Q: The target is an AbiEi antitoxin C-terminal domain-containing protein from Spirochaetota.

Its sequence is: MTVTIMNRLIRTVFETLEQPIFSAADIQNIEPDDNVRYALVKRAMKDGDLVQIKRGLYTLSPPLRKQPLNRASLANRLYYPSYVSMEYALSSHGWIPEGVTTVTCATSKNPVDFDTPLGRFTYKRIPQVMFFCGVETVSIDGESALQARPLKALADYIYAHKLDWTDREPLIESLRIEEEELNTLTAADFESIQGNYSTAKNVELFLAGLRKDLNV

The starting design, a 92-residue minibinder, is: MRRRLTPEQRREFLKRYEAIRDEAVSSNHSVEEIKRIAEKAEELLQEIEKVLGKDSEEVRLARAYYEEVKKNHSAVDLHKLLAILEEIIYNN

The predicted pose of the binder on its target:
């Protein structure tokens, strides 16, 4: 009976991999023997030293990580193409007062949700002409994520929640966005996503109405 | 005459694309990282152009996105390039 050497796999990952997230292929490179590898992985997961994020994607448990994980940066690794948007992006920008725990994302592919040990990720299909317009790179603790700028996050939110909002008032009343933040939106912001939602009339009406209401 | 990828070419290009995409999604998107990854994407684009030619709108758009990444080192433009490369490989 072969003794399970879960500490050996965990030690090697800890000592040799710089990134906190690694693949089944990374593990196979460490231990090519299928039987030994499966036993090591099974033991590491049972002992709580190895966490499976999804099929083929792993991380060490928090006490073993050299650096914390940024959940927003994981979004692209879970499902691509995608960017963080809607509630999570609005909260991240400080535009809404609620903390948002679900990482809400847009995708051009079929919608999917992941319940992971690192939290819930949702991917909503949002029809767009220019999928990455109005998206920026945000850096958090040395990690990078693709995230919608505030206006794009609002447009995606309107689509996802099927809202018929056409001015600033429901943004202030229902989302509790400060008027001062809305006043930071510029003509360039609106132009950066102009025409992007041509197949979603409620979003087009929202963008046109908000732009008119803000006089930009 | 519309050119197409053979099944072997599609598998090869898809494998190369997926490796580049995996680097991009795990990148910190520093200027140096964007430049490095964009050059790999451009090498793949060159091979695609050899097979499909340069004249289709999608291939021309891919080249245009690469030129934008080269000028501005934008992570977003890099991901625009990667997304259109995937579309080209799957659709041809």
């Amino acid at each position: 009976m072969t003794v399970t050497i879960m500490n050996r796999l965990i030690r090697t990952v800890f000592e040799t991999l710089e990134q906190p997230i690694f693949s089944a292929a990374d593990i196979q490179n460490i231990e090519p023997d299928d039987n030994v590898r499966y036993a090591l992985v099974k033991r590491a997961m049972k002992d709580g030293d190895l966490v499976q994020i999804k099929r083929g994607l792993y991380t060490l448990s928090p006490p073993l990580r050299k650096q914390p994980l940024n959940r927003a940066s994981l979004a692209n690794r879970l499902y691509y193409p995608s960017y963080v948007s809607m509630e999570y992006a609005l909260s991240s920008h400080g535009w809404i007062p609620e903390g948002v725990t679900t990482v809400t994302c847009a995708t051009s592919k079929n919608p999917v949700d992941f319940d992971t040990p690192l939290g819930r990720f949702t991917y909503k299909r949002i029809p767009q002409v220019m999928f990455f317009c109005g998206v920026e790179t945000v850096s958090i603790d040395g990690e990078s994520a693709l995230q919608a700028r505030p206006l794009k996050a609002l447009a995606d939110y309107i689509y996802a929640h099927k809202l018929d909002w056409t001015d600033r008032e429901p943004l202030i009343e229902s989302l509790r966005i400060e008027e001062e933040e809305l006043n930071t939106l510029t003509a360039a912001d609106f132009e950066s996503i102009q025409g992007n939602y041509s197949t979603a009339k409620n979003v087009e009406l929202f963008l046109a109405g908000l732009r008119k209401d803000l006089n930009v | 005459m519309r050119r197409r990828l053979t099944p072997e070419q599609r598998r090869e290009f898809l494998k190369r694309y997926e490796a580049i995409r995996d680097e991009a999604v795990s990148s910190n998107h520093s200027v140096e990282e964007i430049k490095r990854i964009a050059e790999k994407a451009e090498e793949l684009l060159q091979e695609i152009e050899k097979v499909l030619g340069k004249d289709s709108e999608e291939v021309r758009l891919a080249r245009a996105y690469y030129e934008e990444v080269k000028k501005n080192h934008s992570a977003v433009d890099l991901h625009k390039l990667l997304a259109i490369l995937e579309e080209i490989i799957y659709n041809n």

Where does it sit?

A: On a site spanning the target's helix residues Asn76 and Arg77, loop residues including Tyr80, Lys109 and Phe132, and strand residues including Glu136, Ser144 and Leu146. Structures and outcomes alike are computed rather than measured, with each effect drawn from comparing scores of predicted interfaces. Each candidate mutates the best binder so far, called the template.

Q: What do R21K, A75L and E86D do together?

A: Computed binding is about level, so the template stays. The binder's Lys21 rests on target Tyr80 as arginine did, and its Leu75 reaches target Thr137 and Leu146. However, binder position 86 loses its salt bridge to target Lys109, and binder His29 its hydrogen bond to target Ser144. Gains and losses may cancel.

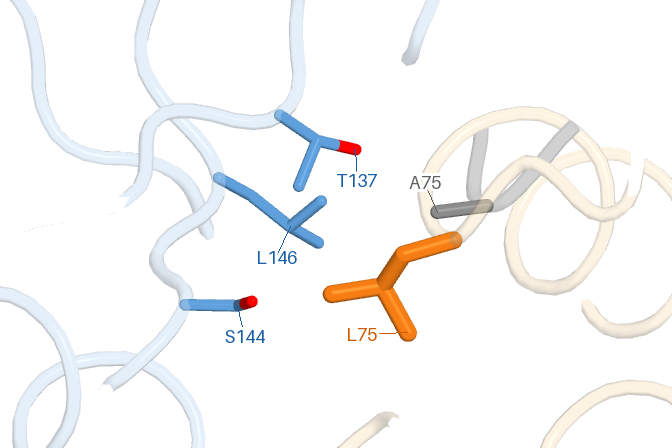
A75L beside target Thr137, Ser144 and Leu146, with the old side chain gray, the new one orange and target residues blue. These views use one predicted model apiece and draw its polar contacts as dashes; the text follows the consensus of the predictions, so the two can differ.

Q: And H79R, L82F and E86I?

A: This candidate is far inferior by the score and is dropped. In the template, His79 hydrogen-bonds to target Tyr80 and lies against target Phe132 and Leu146. The mutant cannot be placed reliably. Arginine may suit that largely hydrophobic spot poorly, but no mutation can be singled out.

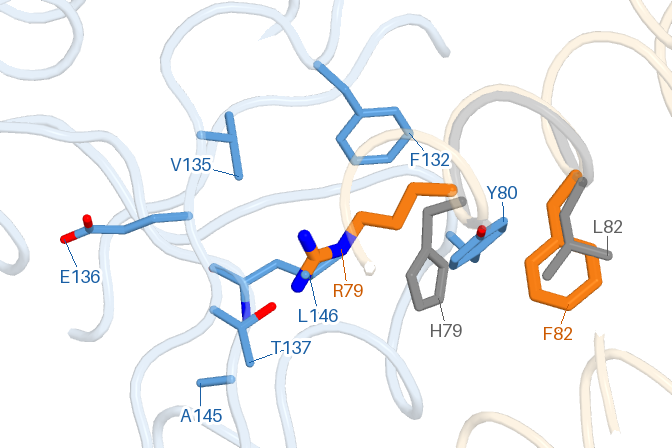
H79R and L82F laid onto the template's pose, near target Tyr80, Phe132 and Leu146.

Q: What about R21E alone?

A: Computed binding goes down. The binder's Glu21 still touches target Tyr80, so no lost contact explains it. Perhaps a negative charge is less welcome against that aromatic ring.

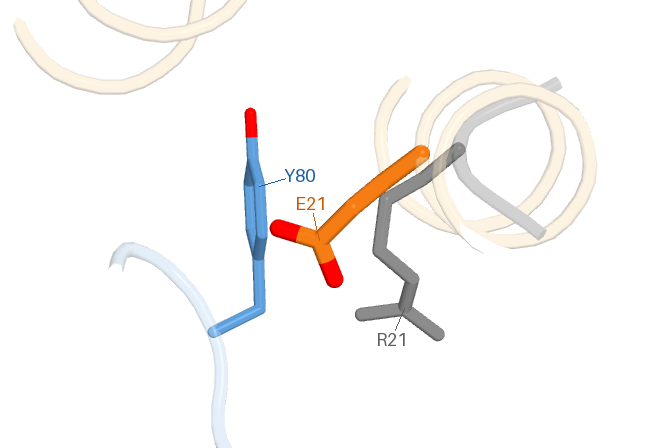
R21E beside target Tyr80.

Q: How does D77V fare?

A: It makes no real difference and is not kept. Neither aspartate nor valine at binder position 77 holds a lasting contact with the target.

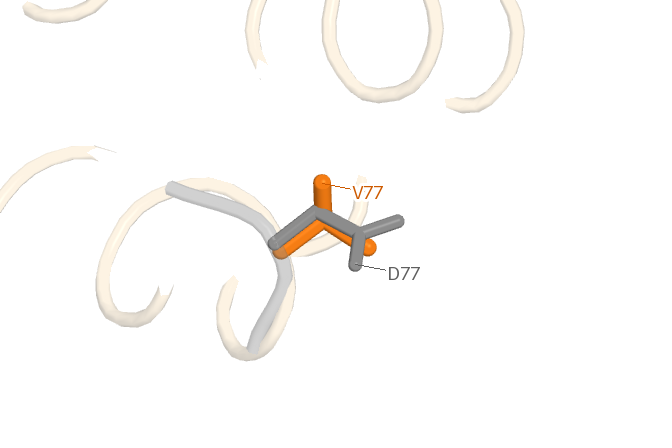
D77V, with no target residue close enough to draw.

Q: What follows from R21L, V25M and A75L?

A: The candidate roughly ties with the template, which stays. Binder Leu21 and Met25 both lean on target Tyr80, but the pose shifts. New backbone hydrogen bonds reach target Arg77, while binder His79 and His29 lose theirs to target Tyr80 and Ser144. This looks like an even trade.

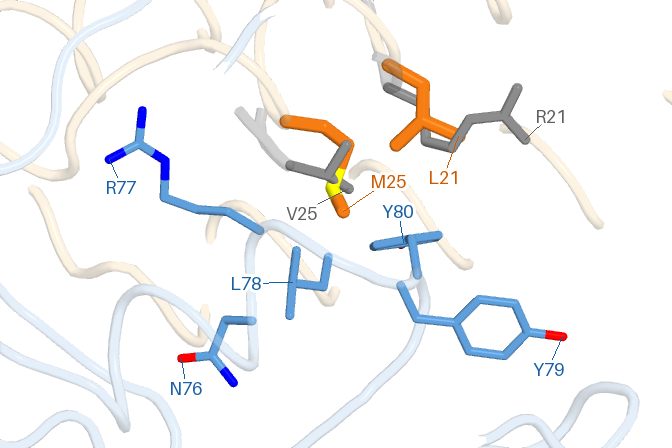
V25M and R21L near target Arg77, Tyr79 and Tyr80, with the old binder laid onto the new pose.

Q: And S26Y, A75I and L82V?

A: Computed binding goes down sharply. Binder Ser26 only grazes target Gln19 and Arg77, whereas tyrosine reaches target Leu57. The binder's Val82 settles against target Tyr80, but its Val25 leaves target Asn76. The bulky tyrosine may disturb the first helix's fit, though its effect is not isolated.

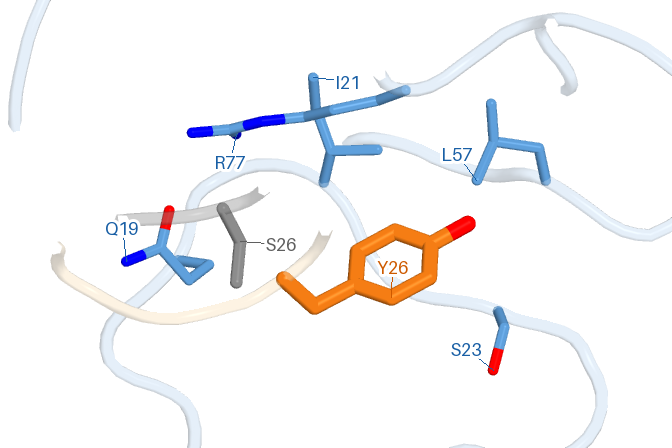
S26Y among target Gln19, Leu57 and Arg77.

Q: What happens with R16K, S26G and N72T?

A: The score is essentially unchanged, as is the template. Binder positions 16 and 72 have no stable partner on the target before or after, and glycine skims target Gln19 and Arg77 just as serine does.

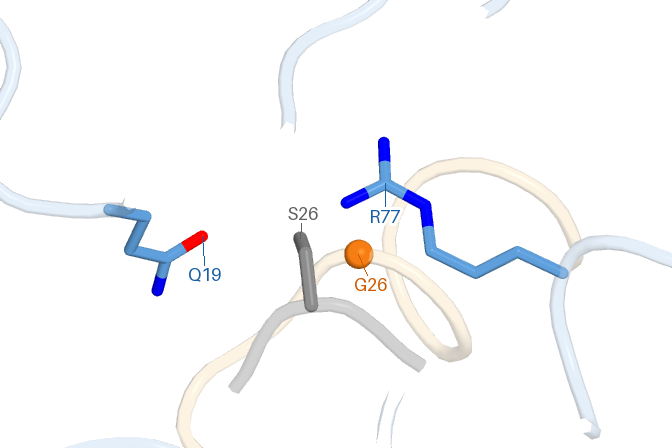
S26G near target Gln19 and Arg77.

Q: And S26Q by itself?

A: It is inferior by the score. Glutamine presses against target Arg77, which serine only brushes, so added contact need not help. The contacts leave the decline unexplained, though a longer polar side chain may be costly to accommodate here.

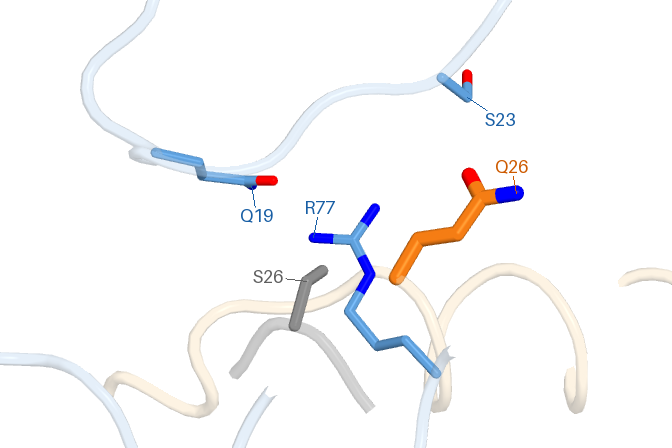
S26Q near target Gln19, Ser23 and Arg77.

Q: What does R21W do?

A: Computed binding goes down a long way. The template's Arg21 lies along target Tyr80, but with tryptophan no dependable pose emerges. A broad, rigid ring may not fit where slimmer side chains do.

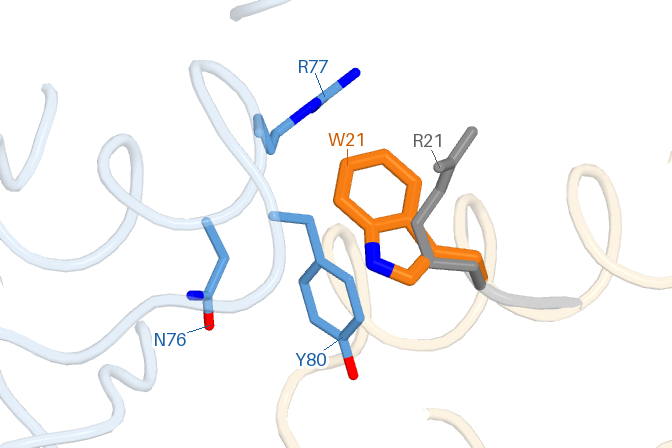
R21W laid onto the template's pose, near target Asn76, Arg77 and Tyr80.

Q: What does A83F do?

A: Computed binding goes up, and this candidate becomes the template. Alanine scarcely reaches target Phe132, while phenylalanine nestles among target Pro81, Ser108, Phe131 and Phe132. Its ring probably fills a mostly hydrophobic patch that a methyl group leaves uncovered.

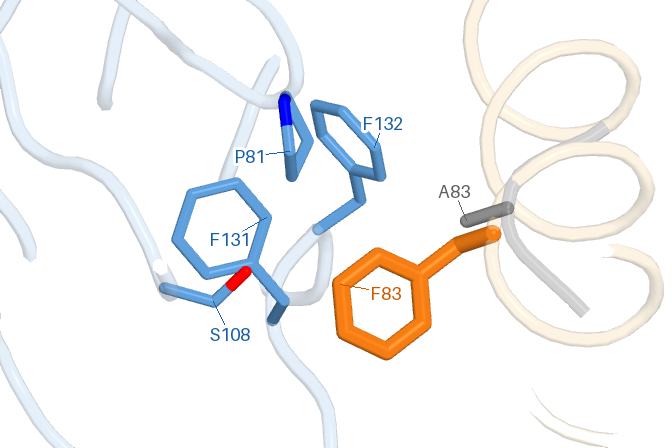
A83F among target Pro81, Ser108, Phe131 and Phe132.

Q: On that template, how do Y65F, V76L and K80R fare?

A: The candidate is markedly inferior by the score. Binder position 65 loosens its contact with target Met130, position 76 trades target Glu136 for Phe132 and Val135, and position 80 stays on target Phe132. Crowding around that ring is possible, but the missing tyrosine hydroxyl could also matter.

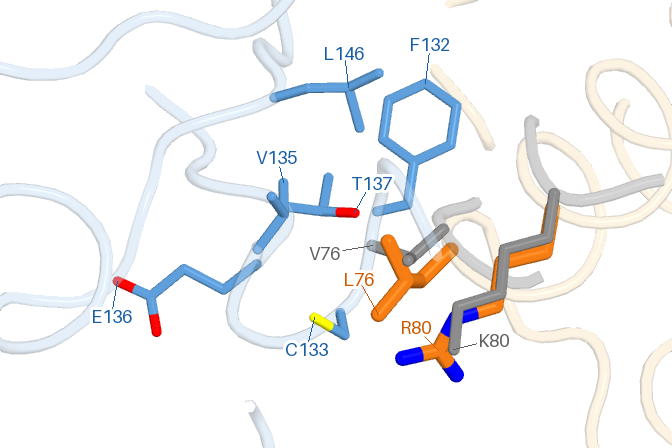
V76L and K80R near target Phe132, Val135 and Glu136.

Q: What about H79V, F83V and E86S?

A: Computed binding goes down steeply, and the binder's placement becomes uncertain. These mutations remove the ring that hydrogen-bonds to target Tyr80, the ring against target Phe131 and the charge facing target Lys109. The smaller replacements presumably cannot do those jobs, though their shares of the loss are unknown.

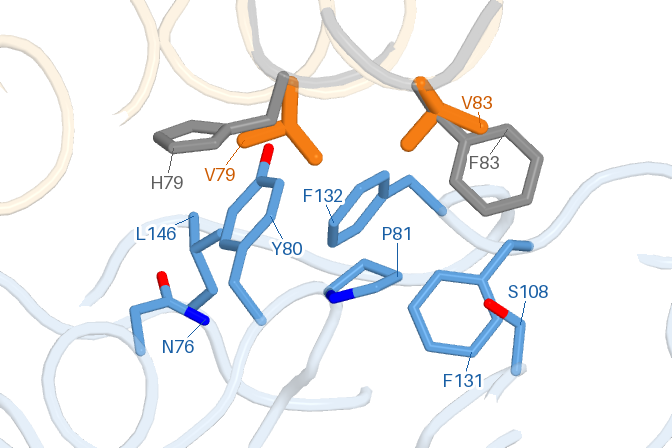
H79V and F83V laid onto the template's pose, near target Tyr80, Phe131 and Phe132.

Q: And R21M, V76M and E86Q?

A: Computed binding holds about steady, and none is carried forward. Binder Met21 keeps the contact with target Tyr80, and binder Met76 spreads beyond target Glu136 to Phe132, Val135 and Thr137. The binder's neutral Gln86 gives up the salt bridge and touches target Pro81. Extra packing may offset the lost charge pair.

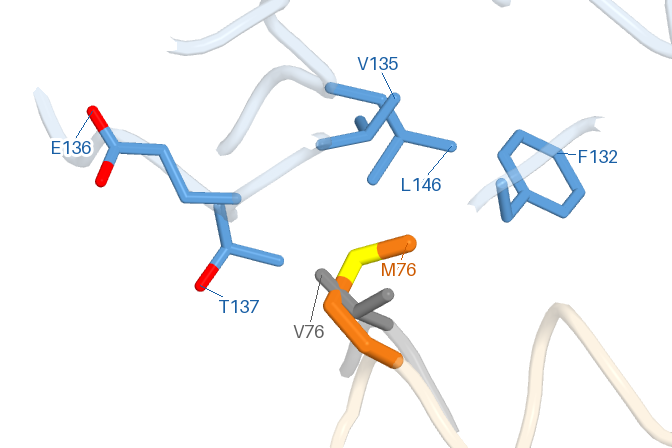
V76M near target Phe132, Val135, Glu136 and Thr137.

Q: What comes of R2H, A24L and E86D?

A: This candidate is superior by the score and becomes the template. Binder positions 2 and 24 make no persistent target contact in either form, and the shorter Asp86 retains the salt bridge to target Lys109. The contacts do not explain the gain or show which mutation causes it.

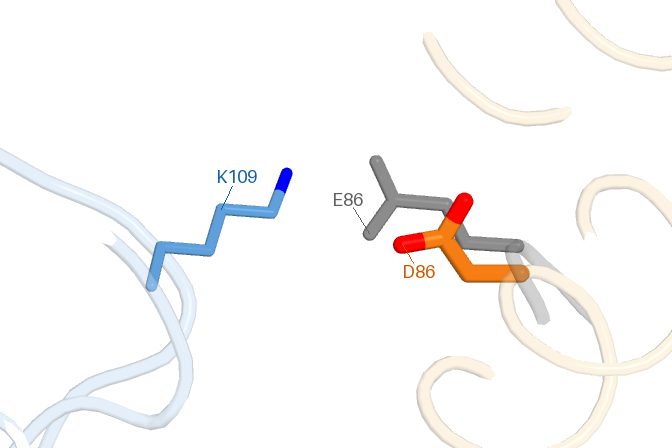
E86D beside target Lys109.

Q: How about S26D, N28S and H79M?

A: By the score it is greatly inferior, so the template stays. Binder Met79 touches target Asn76 and Tyr80 but lacks histidine's hydrogen bond and its contacts with target Phe132 and Leu146. The binder moves, taking its Val25 off target Asn76 and Arg77. Losing the histidine is a plausible cause, though the other mutations may contribute.

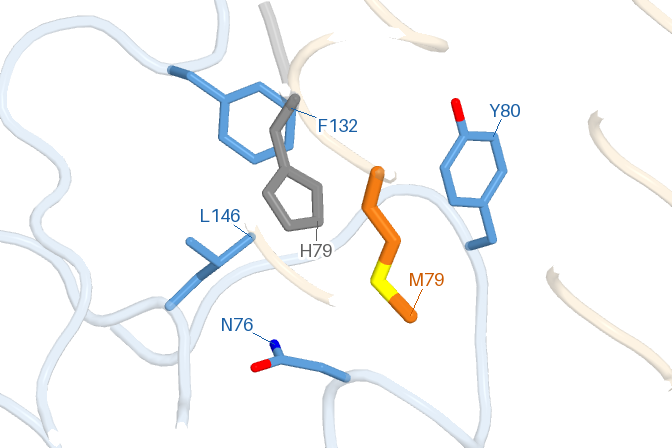
H79M near target Asn76, Tyr80, Phe132 and Leu146.

Q: Which design is best overall?

A: The one carrying A83F plus R2H, A24L and E86D. It is far superior to the start by the score, and its interface is predicted with confidence.

Its sequence is: MHRRLTPEQRREFLKRYEAIRDELVSSNHSVEEIKRIAEKAEELLQEIEKVLGKDSEEVRLARAYYEEVKKNHSAVDLHKLLFILDEIIYNN

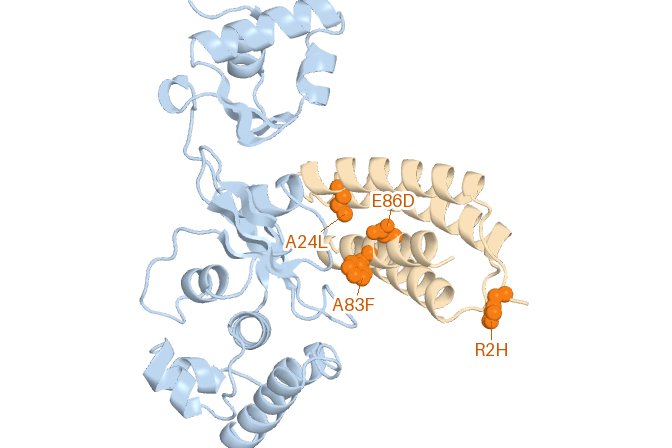
The final complex, with the target pale blue, the binder pale orange and side chains that differ from the start as orange spheres.

Q: So what does this target want from a binder?

A: The predictions favor an aromatic ring at binder position 83, against target Pro81, Phe131 and Phe132, the only gain traced to a single mutation. They also favor keeping binder His79, which both packs against and hydrogen-bonds to target Tyr80. Every candidate replacing it falls far behind, although always alongside other mutations.

Around that core, the favored binder sets Val25 against target Asn76, Arg77 and Tyr80, Val76 against target Val135 and Glu136, and Lys80 against target Phe132, while its His29 hydrogen-bonds to target Ser144. An acid at binder position 86 pairs with target Lys109, though some combinations lose that bridge at no net cost. Binder position 21 suits arginine, with lysine, leucine and methionine tolerated in combinations.

The predictions disfavor glutamate or tryptophan at binder position 21 and glutamine at 26, where a small, uncharged residue looks safest.